The target is Zmp:0000001268, a protein from teleost fish, and the starting design is a helical minibinder of 87 residues.

Target sequence: MAIFKRVLFISSLMPLILSYPFYPPTCYTKVLSMARDLTQWAADLKRDPETSTCMARMPNLYIDVHNGCVMYKMSTYLQMVESLRQRRCAYTRDVRKLGVTMRQLFIIMSERCHGDLVFTGFDCSALER

Starting design: MEEELRFLKIMRKLLEIAEKDNDRYLLIFIINVLYSFLQKVDIEELKPYRETAEYYRENRKKFTFEEISKMLEKMIEELEEIIKKQQ

Backbone model:
Amino acid sequence: MAIFKRVLFISSLMPLILSYPFYPPTCYTKVLSMARDLTQWAADLKRDPETSTCMARMPNLYIDVHNGCVMYKMSTYLQMVESLRQRRCAYTRDVRKLGVTMRQLFIIMSERCHGDLVFTGFDCSALER
Amino acid sequence: MEEELRFLKIMRKLLEIAEKDNDRYLLIFIINVLYSFLQKVDIEELKPYRETAEYYRENRKKFTFEEISKMLEKMIEELEEIIKKQQ
Repeated sequence: MAIFKRVLFISSLMPLILSYPFYPPTCYTKVLSMARDLTQWAADLKRDPETSTCMARMPNLYIDVHNGCVMYKMSTYLQMVESLRQRRCAYTRDVRKLGVTMRQLFIIMSERCHGDLVFTGFDCSALER
Repeated sequence: MEEELRFLKIMRKLLEIAEKDNDRYLLIFIINVLYSFLQKVDIEELKPYRETAEYYRENRKKFTFEEISKMLEKMIEELEEIIKKQQ
């Protein structure tokens, strides 16, 4: 992001930059990147021969961080991952790491973003196939 | 109005999960989501809860699962009563 390039000549008015609010890149960018990576990782595990037998029946995981219900959807998915552990169905190191990484995203969204996340929707529909 | 009620009922379920697991991170997230929801909703009976949610959002160490559950139940009751009167 080239925010400093845009404000190079208007430094005295930085608090009043009308079209370009402050960008706290560490929280929001990290949340978006993790959500994208987790979405792809869950899809990959459904196709991986080692994990696909049990993971194929898992719903598709799409993590939309602007949806106020995202944590409900993630919590529901994590309960399904725990079910795999209890049944000992292909609960590999990679499946366990998926769950751990999703919990890290929970923590980042709740603690490190300090309410800076913007929720534009509140879609609590069930996890989609 | 039905959509808002459905959302609040889902937040109640999420709060139950958070309480069962003693997950304060999820509790804090629920407050942040409710705050954002209340800023956007145009329902007169829910407006008093805007200030309550703002207080909890800014005082993260000073609330319990029970306090948030009571606020959420009251909001659900408000919407259910409105819908009942419209039928």

The structures and binding effects described here are model predictions, not experimental findings.

The binder rests mainly on two helices. From the first, Phe7, Ile10 and Leu14 lie against the target's Cys69, Met71, Tyr72, Phe122 and Cys124. From the second, Tyr25 meets the target's Ser110 and Glu111, Phe29 meets its Met71 and Phe119, and Val33, Ser36, Phe37 and Lys40 gather around its Phe119 and Phe122. Each round alters the best design so far, called the reference, and is compared with it.

What happens with L14Y in the first helix and F37L in the second? The variant is predicted to bind more weakly. Leu14 rested on the target's Met71; tyrosine also reaches Tyr72 and Ser75 and hydrogen-bonds to the target's backbone. Leu37 keeps phenylalanine's contact with the target's Phe122. The added contacts bring no benefit overall, and neither change can be singled out.

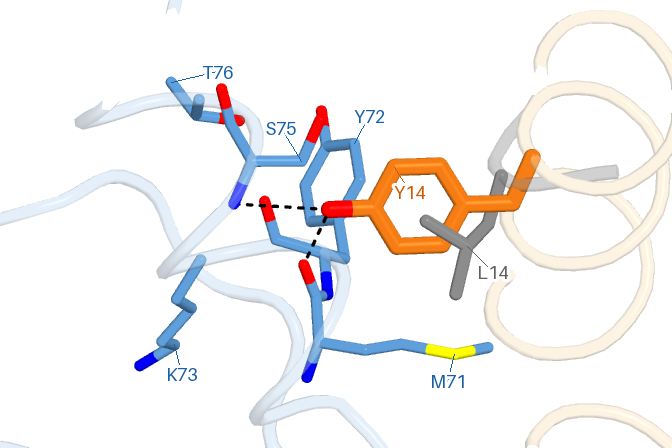
L14Y near the target's Met71, Tyr72 and Ser75, with the old side chain gray, the new one orange and target residues blue. Throughout, dashed lines are the polar contacts of just the one model drawn; a bond that most other predictions lack is treated as absent in the text.

How do I10L in the first helix and R60K in a loop fare? They are expected to reduce affinity. Leucine touches the target's Tyr72 and Cys124 just as isoleucine did, while Lys60 gives up arginine's faint contact with the target's His114.

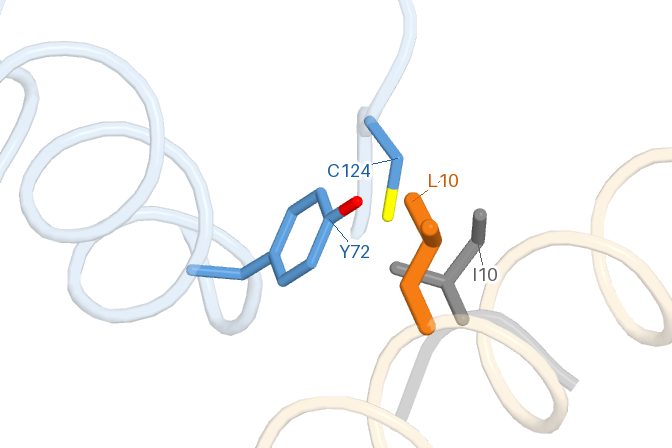
I10L beside the target's Tyr72 and Cys124.

What about F37P with R60A? This design is predicted to bind much more weakly, and its position on the target is uncertain. The binder's Phe37 lay against the target's Phe122, and Arg60 grazed His114. Proline removes a ring and tends to disrupt helices, a plausible but untested cause.

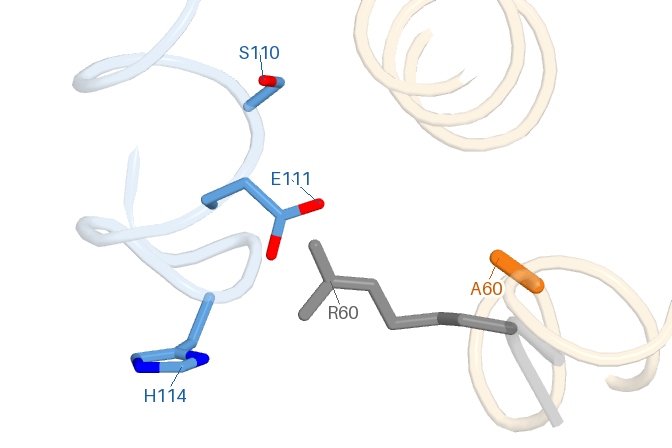
R60A with the target's Ser110, Glu111 and His114.

What does I10L do alone? It is expected to reduce affinity sharply. The target's Tyr72 and Cys124 remain its partners, so the contacts do not explain the loss, or why it was milder alongside R60K. Isoleucine's branch near the backbone may simply fit better.

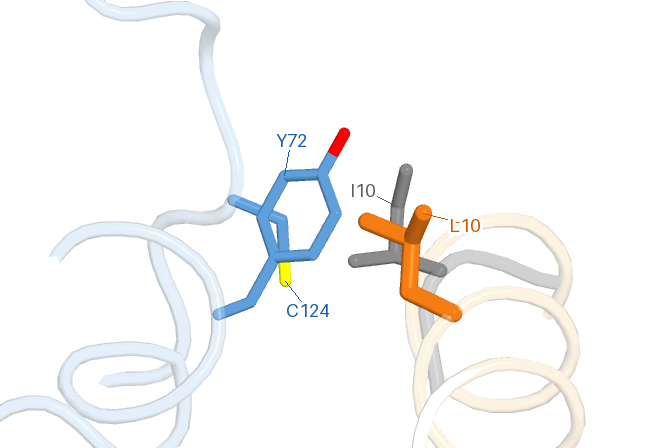
I10L with the target's Tyr72 and Cys124.

How does the binder respond to V33Y in the second helix, paired with R60N? Much weaker binding is predicted, with no reliable placement. Val33 nestled among the target's Gly68, Phe119 and Phe122, where tyrosine may be too bulky. Replacing Arg60, at the edge of the target's His114, could also contribute.

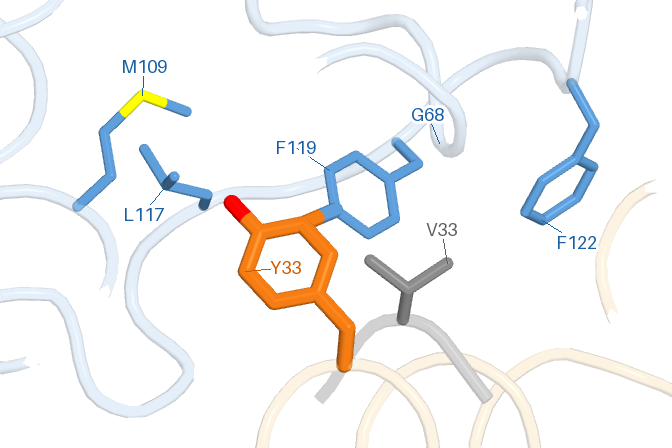
V33Y among the target's Gly68, Leu117, Phe119 and Phe122.

What follows from Y25M and L26I, neighbors in the second helix? The pair is predicted to bind more weakly. Met25 keeps tyrosine's contacts with the target's Ser110 and Glu111, and position 26 trades a glancing touch on its Met71 for packing against Phe106. These contacts offer no clear reason for the decline.

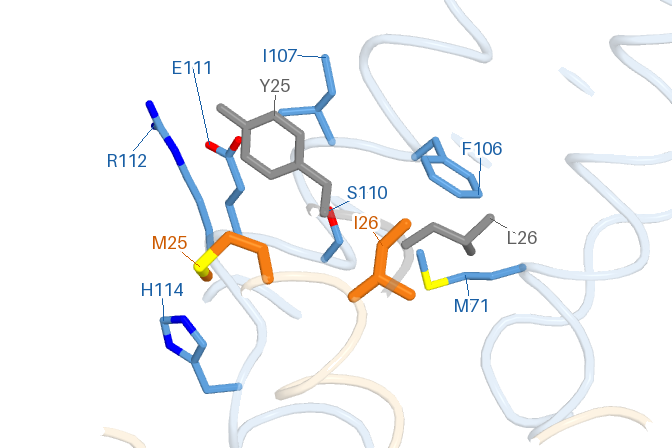
Y25M and L26I near the target's Met71, Phe106, Ser110 and Glu111.

And if L26I comes with K40Y, further along that helix? Predicted affinity is about the same. Ile26 settles against the target's Met71 and Phe106, but Tyr40 loses lysine's contact with its Phe122. Gains and losses may cancel, and the reference stays.

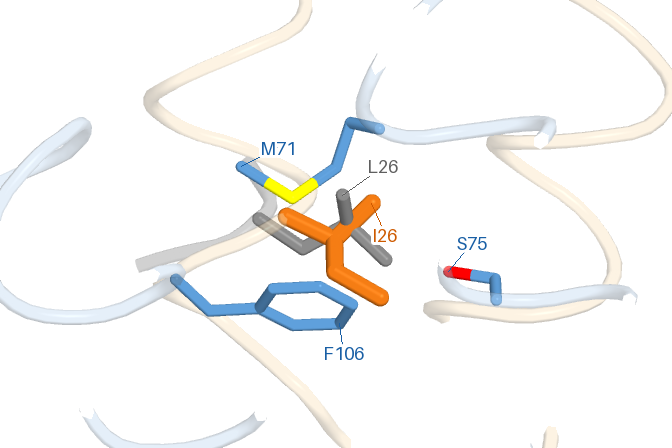
L26I with the target's Met71, Ser75 and Phe106.

Does I28N, also in the second helix, make a difference? It is expected to leave affinity essentially unchanged. Neither isoleucine nor asparagine touches the target consistently here, which probably explains the tolerance. The change is not kept.

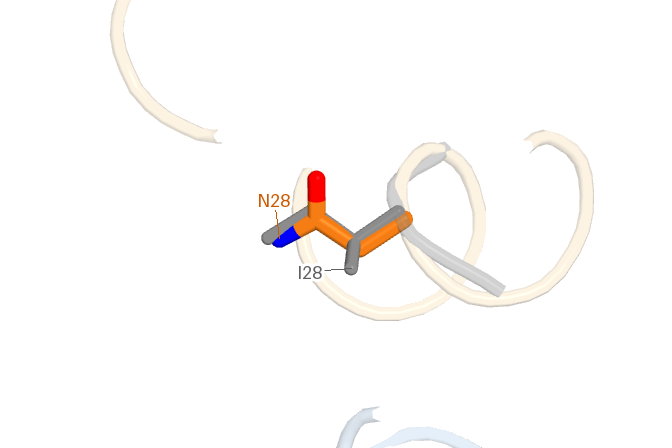
I28N, with no target residue close enough to be drawn.

What comes of M11Q in the first helix with L26R in the second? This variant is predicted to bind more tightly and becomes the reference. Gln11, like methionine, only brushes the target's Gly68 and Cys69. Arg26 leans on the target's Phe106, whereas leucine grazed Met71; arginine's long side chain can lie along an aromatic ring. The round cannot show which change matters.

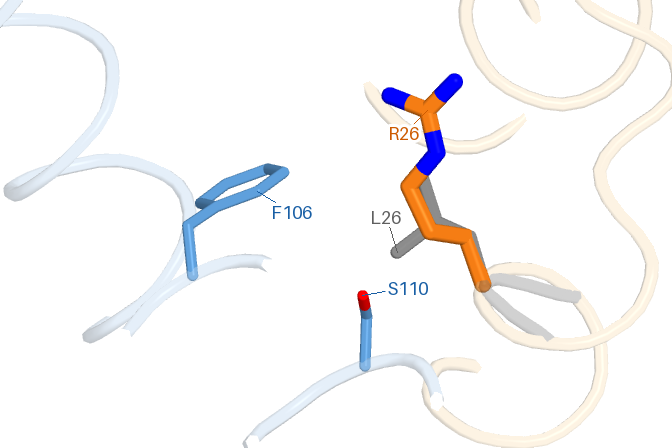
L26R beside the target's Phe106 and Ser110.

How do F7Y and I10R, both in the first helix, turn out? They are expected to reduce affinity greatly, and no dependable bound arrangement emerges. Phe7 sat against the target's Gly68, Cys69, Phe122 and Cys124, and Ile10 against its Tyr72 and Cys124. A hydroxyl and a charge may be costly on this largely nonpolar patch.

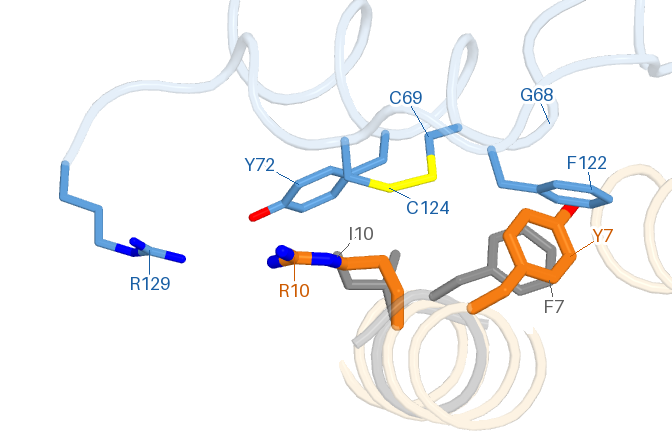
F7Y and I10R near the target's Cys69, Tyr72, Phe122 and Cys124.

What does F7A do? Predicted binding is little changed, so the reference stands. Alanine retains only the target's Phe122 among the ring's partners, and the binder shifts. Its Ile10 leaves the target's Tyr72 and Cys124, while its Leu14 picks up Cys69 and Cys124. This repacking may make up for the missing ring.

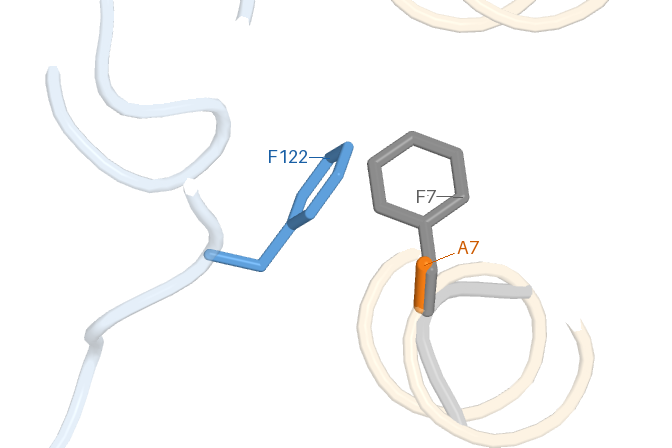
F7A next to the target's Phe122.

What is the effect of F29D, midway along the second helix? The design is predicted to bind far more weakly. Phenylalanine spanned the target's Met71, Met109, Leu117 and Phe119, and aspartate reaches only Met71. The likely cost is both lost packing and a charge among greasy side chains.

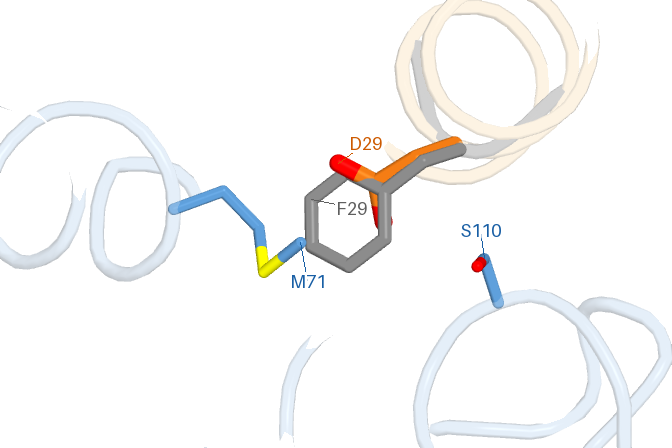
F29D with the target's Met71 and Ser110.

How does Y25N, near the start of that helix, perform? It is expected to enhance affinity and joins the reference. Tyrosine lay against the target's Glu111 and His114, while asparagine touches only Glu111. A small polar residue may suit this polar edge, though the contacts alone do not explain the gain.

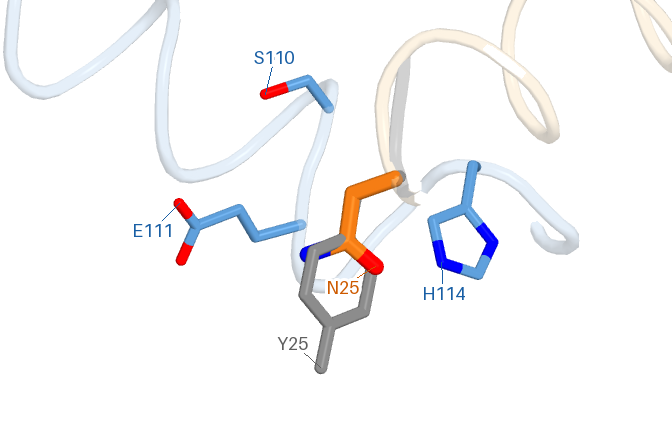
Y25N near the target's Ser110, Glu111 and His114.

What about F7Y together with N25F? Weaker binding is predicted. Tyr7 keeps all of phenylalanine's partners, and Phe25 extends beyond the target's Glu111 to Ser110 and His114. The result fits the earlier preference for asparagine over a ring at position 25, but the added hydroxyl at position 7 may share responsibility.

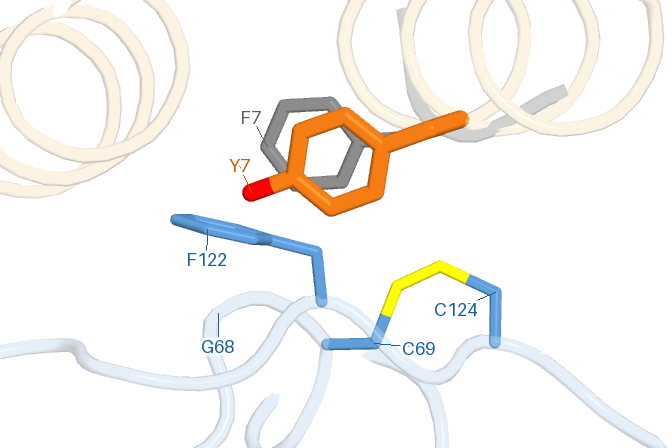
F7Y among the target's Gly68, Cys69, Phe122 and Cys124.

Where does I10M lead? It is expected to reduce affinity. Methionine still meets the target's Tyr72 and Cys124, and the binder's Gln11 gains a hydrogen bond to the backbone of the target's Gly68. As with leucine, side-chain shape may matter in ways that the contacts do not reveal.

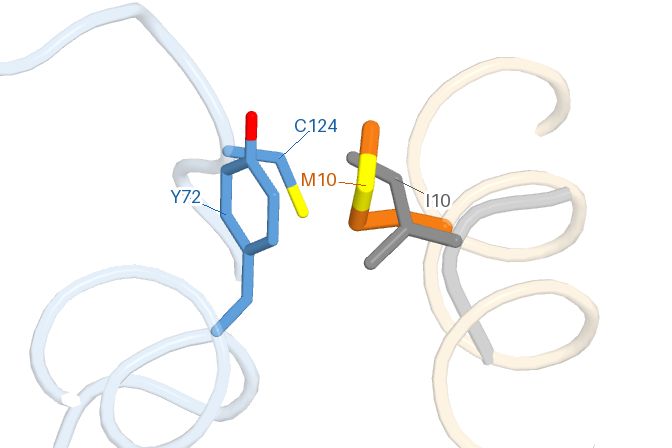
I10M beside the target's Tyr72 and Cys124.

What happens with E3K, early in the first helix, and R26L? The variant is predicted to bind more tightly and becomes the reference. Glu3 had no lasting contact, but Lys3 forms a salt bridge with the target's Asp123. The binder's Arg6 also pairs with the target's Glu128, although it nears the like-charged Lys73. Leu26, the original residue, keeps arginine's contact with the target's Phe106. Better charge matching is a plausible cause, but neither change is tested alone.

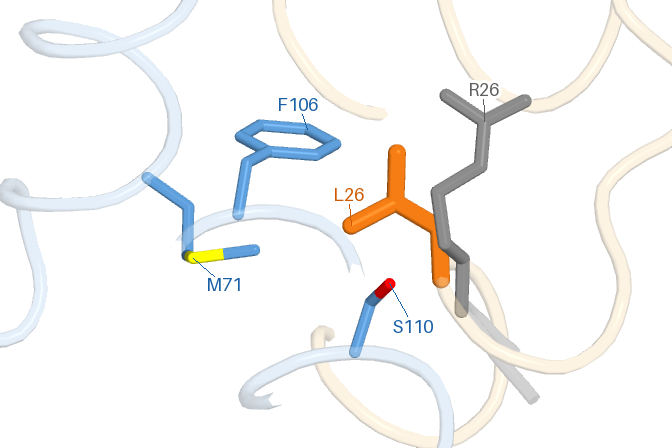
R26L with the target's Met71, Phe106 and Ser110.

How does L14I fare alongside F29D? The pair is expected to reduce affinity steeply, leaving the binder's placement unresolved. Leu14 had covered the target's Met71 and Tyr72, and Phe29 its hydrophobic cluster around Phe119. F29D was already very costly alone, so this says little about Ile14.

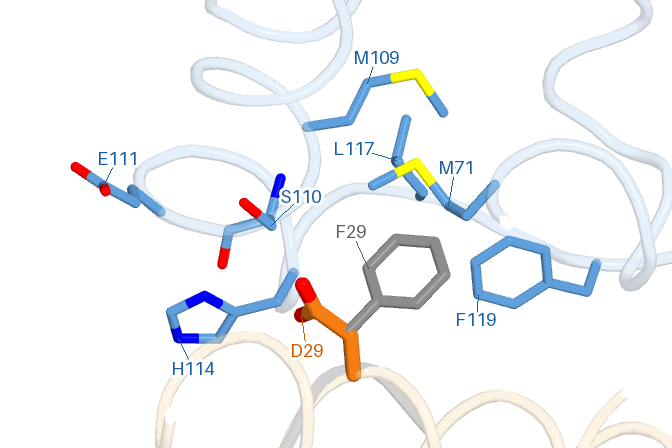
F29D near the target's Met71, Met109, Leu117 and Phe119.

What results from L14A and K40T? Binding is predicted to be much weaker. Ala14 keeps the target's Tyr72 but loses Met71, while Thr40 touches its Phe122 as lysine did. The salt bridges from the binder's Lys3 and Arg6 also disappear. Shrinking position 14 may unsettle the first helix, though K40T could play a part.

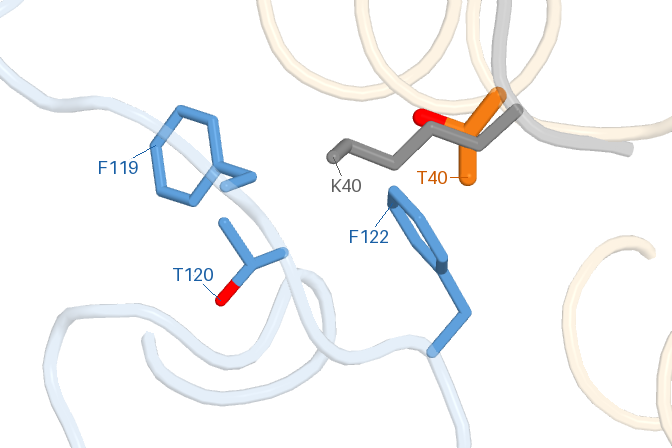
K40T with the target's Phe119, Thr120 and Phe122.

The best design overall carries E3K, M11Q and Y25N, with position 26 back at leucine. It is predicted to bind much more tightly than the start, and its interface is modelled with confidence.

Final design: MEKELRFLKIQRKLLEIAEKDNDRNLLIFIINVLYSFLQKVDIEELKPYRETAEYYRENRKKFTFEEISKMLEKMIEELEEIIKKQQ

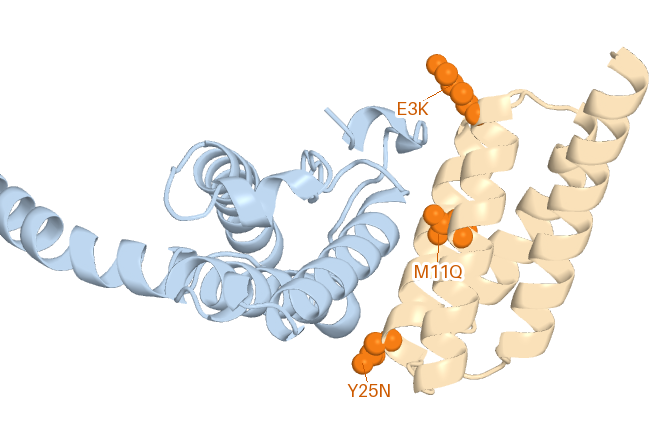
The final complex, with the target pale blue, the binder pale orange and the side chains that differ from the start as orange spheres.

For this target, the predictions favor a hydrophobic center: the binder's Phe29 against the target's Met71, Met109, Leu117 and Phe119, and its Ile10 against Tyr72 and Cys124. Leu14, the compact Val33 and Phe37 also seem worth keeping, though that evidence comes from paired changes. The binder's Phe7 packs widely but can give way to alanine with a shift in position.

Around this center, the predictions favor polar residues: Asn25 beside the target's Glu111 and, less certainly, Gln11 at the backbone of its Gly68 and Lys3 opposite its Asp123. They argue against aspartate at position 29 and even conservative swaps at position 10, and more tentatively against a ring at 25 or 33, alanine at 14 and proline at 37.